Designing a minibinder against a Paenibacillus M67 family peptidase

A tryptophan sits on a helix of the target, an M67 family peptidase from Paenibacillus, with a proline, an isoleucine and a phenylalanine nearby. A 74-residue minibinder meets this site with its second and third helices. No binder here has been made or tested; structures and outcomes alike are computed.

Target sequence: MHLQSKQQCVITPETRRLLVTHLYRVFPEEGCGALLGSRTEDGWIIDHFQPIRNTASNPQHKFTLDPTGWITSSFNPRLLGIFHTHPTSSPEPSAEDLLQLQLFGEMVPLYLIASRTTIDGEPDAQIGAYTVHRQPNGLFTLEPLTLA

Starting binder: DILKEFEKAYKELLKVKAENFTDELKEIFKKRLIALVKKYEENKKDMTEEEKDRFYVIANAYLAYLKALIKANQ

In silico complex, binder last:
């Protein structure tokens, strides 16, 4: 439990719909992009999603943020996080996700993963949210964060 | 050779310390990164997958260092 265990992440309903839409639009490939918004006293509000093309050579199993889109997003002062999808697995970070996190963990406090699910017979998403932490040895790790 | 050019640019950025970082240097290194990414986009069809992966690694390392300098001067 971190000192900031009371922090929460809010995704606006409009933005959540965009995340779910992107998940299904690019299936069976991993989708990805940037999450924008603002820091609040109680955590973060994600109010915008910027899709970024996945340019990985094996995009059903890996994501690579298209460099033009990613670098542009990284200079946006409202950047809060990275989003990607797991087409066939739970929204928990894989070993590959953690390895790739080492490349961009300095840039974002938030990391979100979406997997397909069905709610009341309708296509929807299960979303895992995580905070990015730099450890004393320099490695970045993810800690579960409450989605409100 | 885009990779050698990028590696040189990254080595030059690494010479900059937080105590010497200015808004002018910030803009120089931002523009240099953007220009290198544009050159990458123009040449990527002629690059191997290994070369594209290497570009991605260098680009993120450059970006991470630059963002750390920016944070240290806020």
């Amino acid at each position: 439990m971190h000192l900031q265990s009371k922090q929460q992440c809010v995704i606006t309903p409009e933005t959540r719909r965009l995340l779910v839409t992107h998940l299904y639009r690019v299936f069976p490939e991993e989708g990805c992009g940037a999450l924008l918004g603002s820091r609040t006293e109680d955590g973060w509000i994600i109010d915008h999603f910027q899709p970024i093309r996945n340019t990985a050579s094996n995009p059903q199993h890996k994501f690579t943020l298209d460099p033009t889109g990613w670098i542009t997003s990284s200079f946006n002062p409202r950047l809060l996080g990275i989003f990607h999808t797991h087409p066939t697995s739970s929204p928990e970070p894989s070993a590959e996700d953690l390895l790739q996190l080492q490349l961009f963990g300095e840039m974002v406090p938030l990391y979100l993963i979406a997997s397909r699910t069905t709610i009341d017979g309708e296509p929807d998403a299960q979303i895992g949210a995580y905070t990015v932490h730099r450890q004393p040895n320099g490695l970045f790790t993810l800690e579960p964060l409450t989605l409100a | 050779d885009i990779l050698k050019e990028f590696e040189k640019a990254y080595k030059e950025l690494l010479k900059v310390k937080a105590e010497n970082f200015t808004d002018e240097l910030k803009e120089i290194f931002k523009k240099r990164l953007i220009a290198l990414v544009k050159k990458y986009e123009e040449n990527k069809k002629d690059m191997t997958e290994e070369e594209k992966d290497r570009f991605y690694v260098i680009a993120n390392a450059y970006l991470a260092y630059l963002k750390a300098l920016i944070k240290a001067n806020q």

At the start, the binder's helix 2 lies along the target's Pro67, Thr68, Ile71 and Phe75, while helix 3 also reaches the target's Leu65, Trp70, Ser74, Leu103, Glu106 and Met107. Each round makes a substitution in the working design, the best binder so far, and is judged against it.

1. Does the N43L variant show enhanced predicted affinity over the working design? No, it is comparable. Neither asparagine nor leucine at this helix 2 position keeps a steady contact with the target, so the added hydrophobicity apparently has nothing to act on. The starting binder stays.

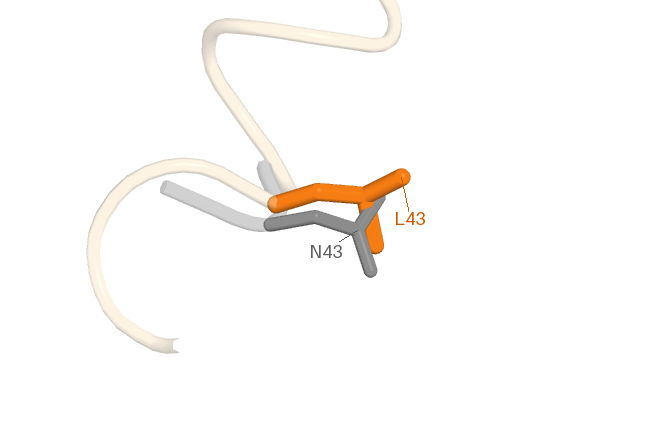
N43L, with the old side chain in gray and the new in orange; target residues, blue in these close-ups, are too distant to appear here. Dashes in these pictures mark polar contacts in a single prediction; a bond that most other predictions lack is treated as absent in the text.

2. What does N60Y do to complex formation? It is predicted to be strongly disfavoured. The binder's Asn60, on helix 3, hydrogen-bonds to the target's Trp70 and rests against its Leu103. With tyrosine, the binder cannot be placed reliably, so no new contacts can be read. The ring may be too bulky for this spot, and Asn60 is kept.

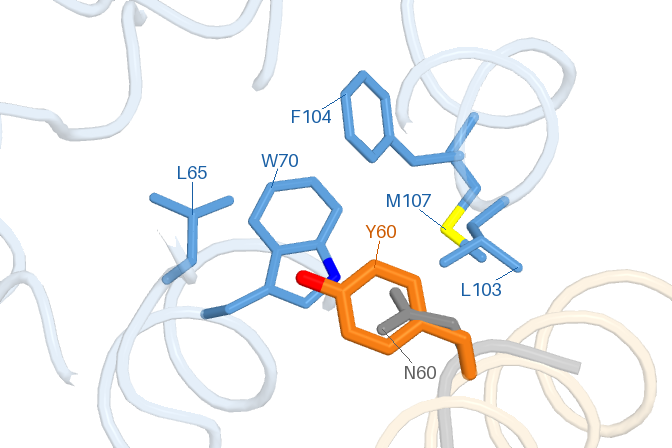
N60Y beside the target's Trp70, Leu103, Phe104 and Met107.

3. Is predicted binding better after N60F? No, it is worse. Phenylalanine touches the target's Trp70, Leu103 and Phe104, but cannot make the asparagine's hydrogen bond. The binder's Tyr56 also loses its hydrogen bond to the backbone of the target's Leu65. Both aromatic results suggest that a compact polar side chain suits this position, so Asn60 remains.

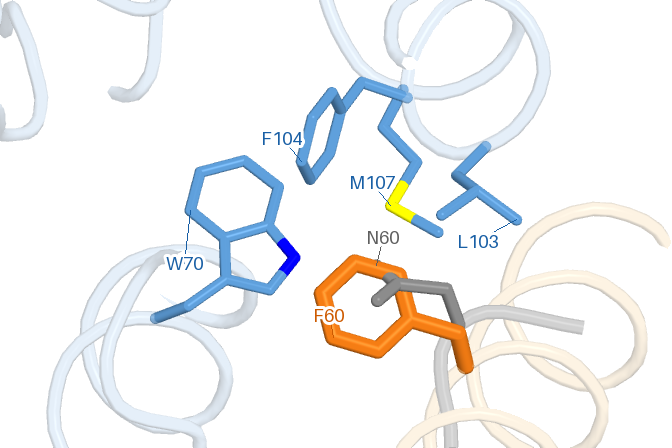
N60F with the target's Trp70, Leu103, Phe104 and Met107.

4. Does A59W enhance modelled affinity? No, it greatly diminishes it. The binder's Ala59, on helix 3, only grazes the target's Ile71, whereas tryptophan meets the target's Pro67, Trp70 and Ile71. However, the binder's Glu41 comes away from the target's Thr68, and the Tyr56 bond to the target's backbone breaks. The rigid indole probably needs more room than it has, and is not retained.

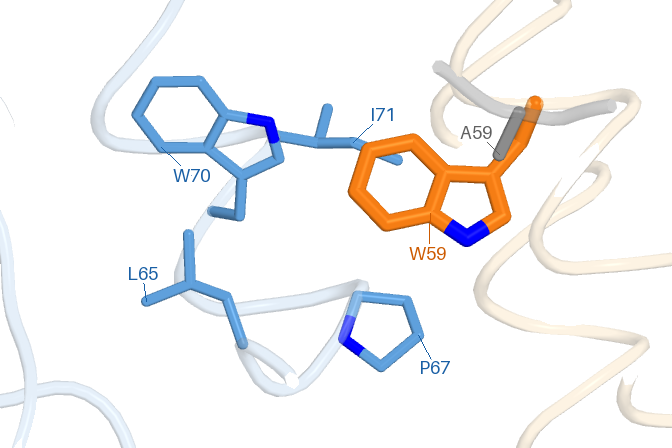
A59W among the target's Leu65, Pro67, Trp70 and Ile71.

5. How does complex formation respond to K30Y? The prediction is that it is disfavoured. Lysine and tyrosine at this helix 2 position both lie against the target's Phe75. The binder's Leu63 gains contact with the target's Ile71, while the binder's Lys71 loses its salt bridge to the target's Glu106. These changes offer no clear explanation, and Lys30 stays.

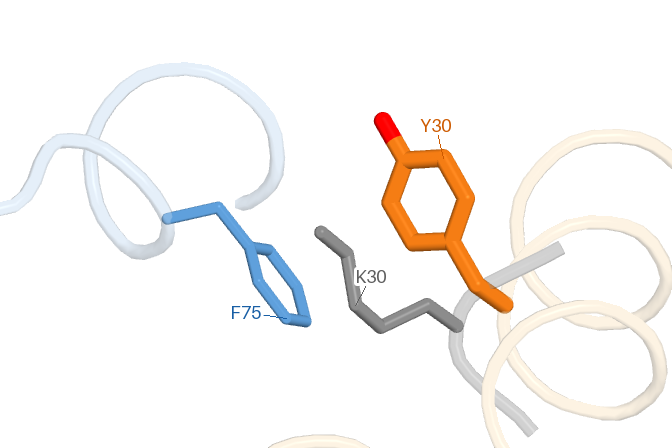
K30Y next to the target's Phe75.

6. Is binding expected to be better after L63E? No, far worse. The binder's Leu63, on helix 3, nestles against the target's Ser74, Phe75 and Met107. Glutamate leaves the model without a trustworthy binding arrangement. Burying a charge among largely nonpolar neighbours is costly, which is the likely cause. The leucine is kept.

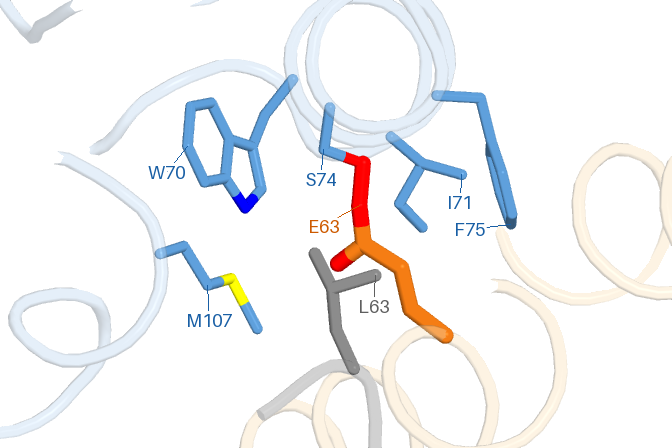
L63E with the target's Trp70, Ile71, Ser74, Phe75 and Met107.

7. Does the V37Y variant have higher predicted affinity? No, much lower. The binder's Val37, on helix 2, sits against the target's Thr68 and Ile71. Tyrosine reaches the target's Pro67, Ile71 and Leu103, and the whole binder repositions. The binder's Ile34 and Ile70 gain contacts, but its Leu33, Tyr40 and Glu41 give up theirs with the target's Phe75, Pro67 and Thr68, respectively. The ring seems too large for the original fit, so Val37 stays.

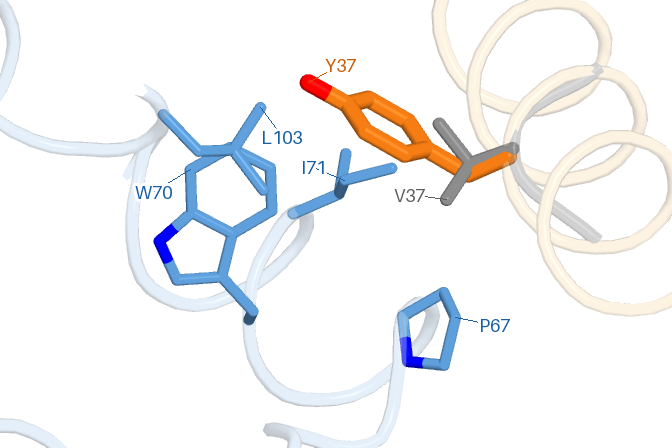
V37Y near the target's Pro67, Trp70, Ile71 and Leu103, with the old binder laid onto the new pose.

8. What effect does Y56L have on complex formation? It is computed to be disfavoured. On helix 3, the binder's Tyr56 contacts the target's Thr64 and Leu103 and hydrogen-bonds to its Leu65 backbone. Leucine keeps only the Leu103 contact. The binder's Glu49 gains a hydrogen bond to the target's Ser57, but the binder's Lys67 and Lys71 lose interactions. Tyrosine's reach and hydroxyl probably matter, and it is retained.

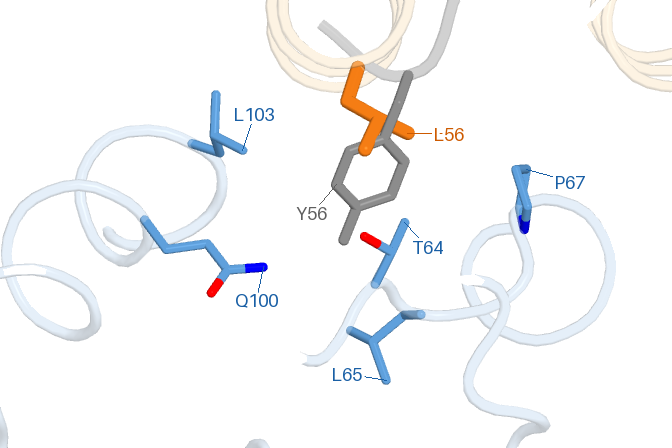
Y56L with the target's Thr64, Leu65, Pro67 and Leu103.

9. Is modelled binding better after K67R? No, it is worse. The binder's Lys67, on helix 3, hydrogen-bonds to the backbone of the target's Ser74 and touches its Met107. Arginine bonds to the backbone of both, yet the binder loses its Tyr56 backbone bond and its Lys71 salt bridge. Accommodating the larger head group may disturb the rest of the helix. Lys67 remains.

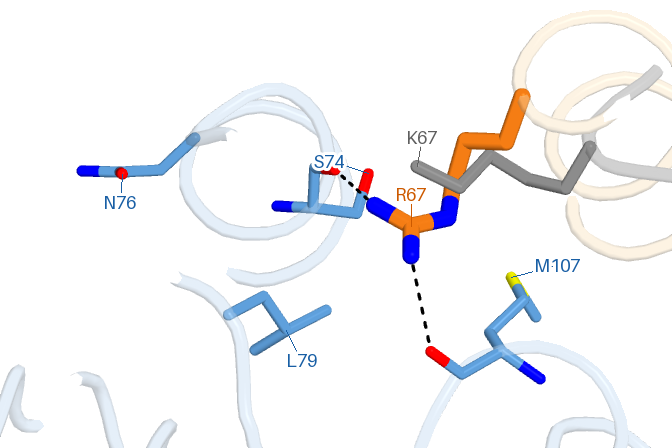
K67R near the target's Ser74, Leu79 and Met107.

10. Does A59M enhance predicted affinity? Yes, greatly. Where alanine hardly reaches the target's Ile71, methionine settles against both Ile71 and Pro67. Along helix 3, the binder's Leu63, Ala64 and Lys67 gain contacts with the target's Ile71, Met107 and Ser74, respectively. The gain comes despite the binder losing its Glu41 interactions with the target's Thr68 and its Lys71 salt bridge. A flexible, unbranched chain seems to fill space that tryptophan overcrowds. A59M joins the working design.

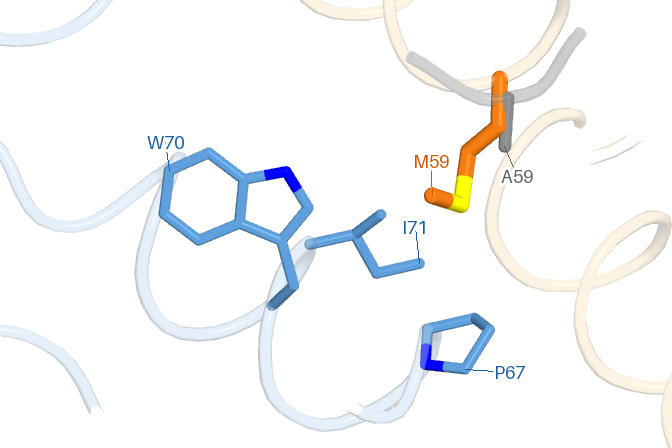
A59M beside the target's Pro67, Trp70 and Ile71.

11. How does L63H affect complex formation? It is predicted to be heavily disfavoured. The binder's Leu63 now touches the target's Trp70, Ile71, Ser74, Phe75 and Met107. Histidine hydrogen-bonds to Ser74 but loses Trp70. Despite some gains elsewhere, the binder's Val37, Ala64 and Lys67 each shed a contact. Like glutamate, a polar ring appears ill suited to this greasy hollow, and Leu63 stays.

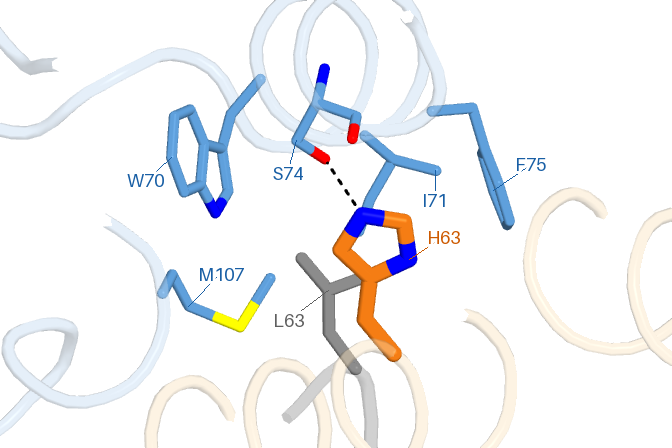
L63H among the target's Trp70, Ile71, Ser74, Phe75 and Met107.

12. Is predicted binding better after K67E? Not better; it is about the same. Glutamate gives up lysine's interactions with the target's Ser74 and lies against its Glu106 and Met107. Elsewhere, the binder's Glu41 regains its hydrogen bond to the target's Thr68, while the binder's Asn60 and Ala64 leave the target's Met107. Gains and losses may cancel, and a positive charge here seems dispensable. The working design keeps lysine.

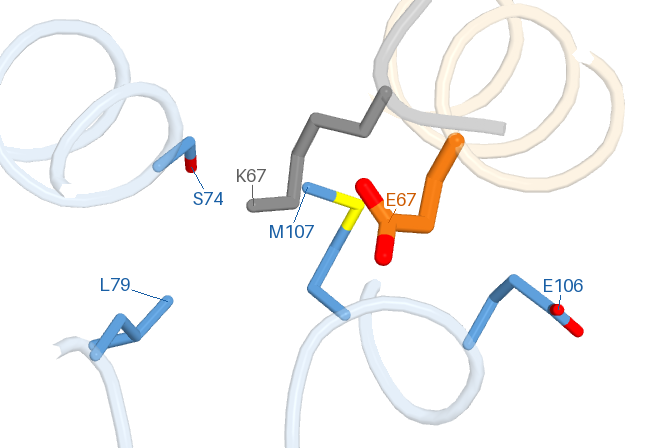
K67E with the target's Ser74, Leu79, Glu106 and Met107.

13. Does the E49L variant show enhanced computed affinity? No, it is comparable. The binder's Glu49, on helix 3, only brushes the target's loop residue Ser57, and leucine does the same. There is probably too little contact for the swap from charged to nonpolar to register. Glu49 stays.

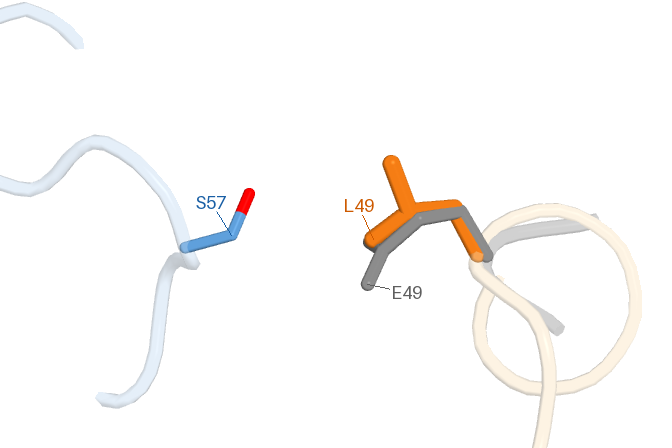
E49L near the target's Ser57.

14. What happens to complex formation with I34F? It is predicted to be favoured. The binder's Ile34, on helix 2, makes only glancing contact with the target's Ile71. Phenylalanine spreads across the target's Ile71, Thr72 and Phe75, with no other contacts changing. The ring apparently covers more of this largely nonpolar surface without displacing its neighbours. I34F is carried forward alongside A59M.

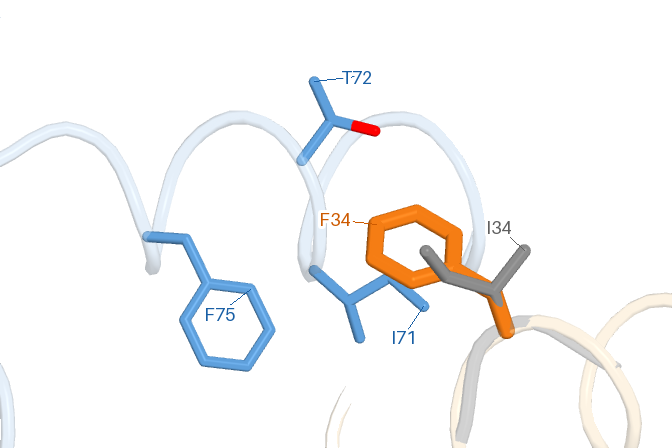
I34F with the target's Ile71, Thr72 and Phe75.

15. Is binding expected to be better after F34H? No, it is worse. Histidine keeps the target's Ile71 but loses its Thr72 and Phe75, and contacts reshuffle at the binder's Glu41, Tyr56, Asn60 and Ala64. A smaller, more polar ring probably covers this patch less well, so aromatic character alone seems insufficient. Phe34 is kept.

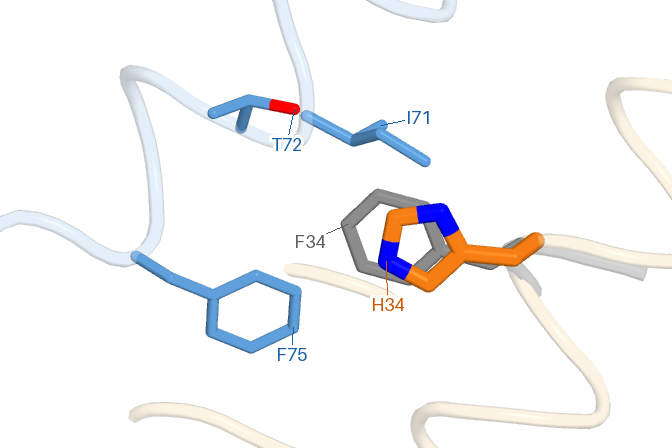
F34H beside the target's Ile71, Thr72 and Phe75.

16. Does L63M enhance modelled affinity? No, it diminishes it. Methionine retains the target's Trp70, Ile71 and Met107 but lets go of its Ser74 and Phe75, and the binder's Ala64 parts from the target's Met107. Staying nonpolar appears to limit the damage compared with glutamate or histidine, but leucine's branched shape seems the closer fit. Leu63 remains.

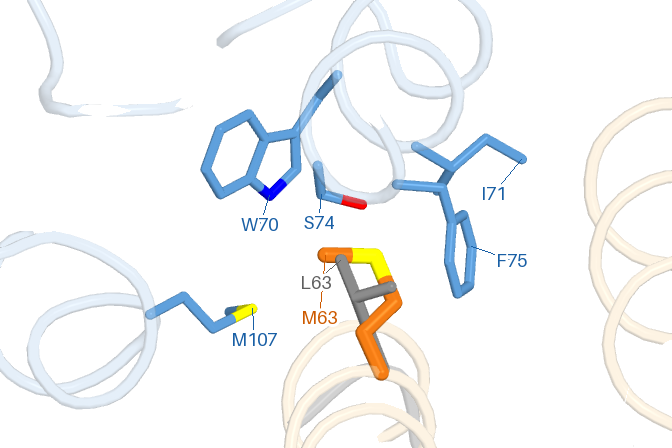
L63M with the target's Trp70, Ile71, Ser74, Phe75 and Met107.

17. How does complex formation fare with E49S? It is predicted to be essentially unaffected. The short serine loses even glutamate's faint touch on the target's Ser57, and the binder's Tyr56 drops a hydrogen bond it has by now formed with the target's Thr55. As with leucine, the result suggests that binder position 49 contributes little. The working design is unchanged.

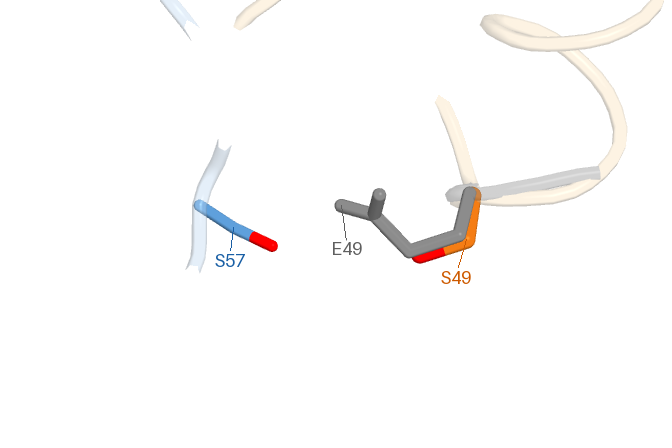
E49S near the target's Ser57.

The best design overall carries I34F/A59M. It is predicted to bind far better than the starting binder, and its interface is modelled with confidence.

Final binder: DILKEFEKAYKELLKVKAENFTDELKEIFKKRLFALVKKYEENKKDMTEEEKDRFYVIMNAYLAYLKALIKANQ

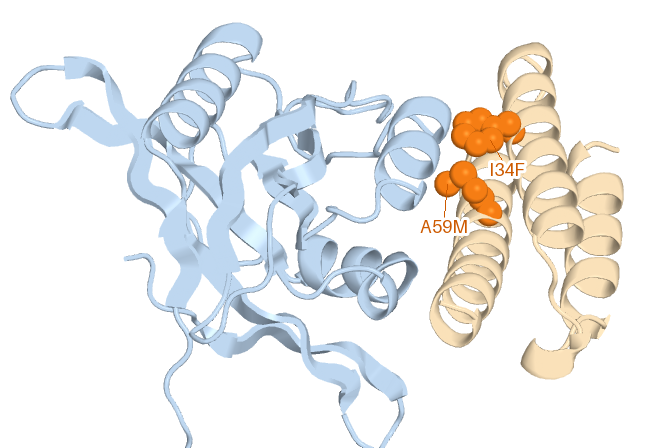
The final complex, with the target in pale blue, the binder in pale orange and the side chains that differ from the start as orange spheres.

The predictions favour a binder that closely covers the target's nonpolar stretch of Pro67, Trp70, Ile71 and Phe75, along with nearby Met107. On the binder, that means a branched leucine at 63, a flexible methionine at 59, a phenylalanine at 34 and a small valine at 37. The binder's Leu33, Tyr40, Phe55, Leu66 and Ile70 complete the cover, though their importance is untested.

Among polar contacts, the predictions favour keeping the binder's Asn60 for the target's Trp70, and the binder's Tyr56 for the target's Leu65 backbone; every variant seen to lose that backbone bond fares worse. Binder positions 43 and 49 tolerate the substitutions tried, and 67 accepts lysine or glutamate.

The predictions argue against bulky rings at binder positions 37, 59 and 60, charged or polar side chains at 63, and histidine in place of Phe34. Tyrosine at 30 and arginine at 67 are also disfavoured, for less clear reasons. Added bulk is predicted to help this target's binder only where it seems to fit without unseating the contacts that matter.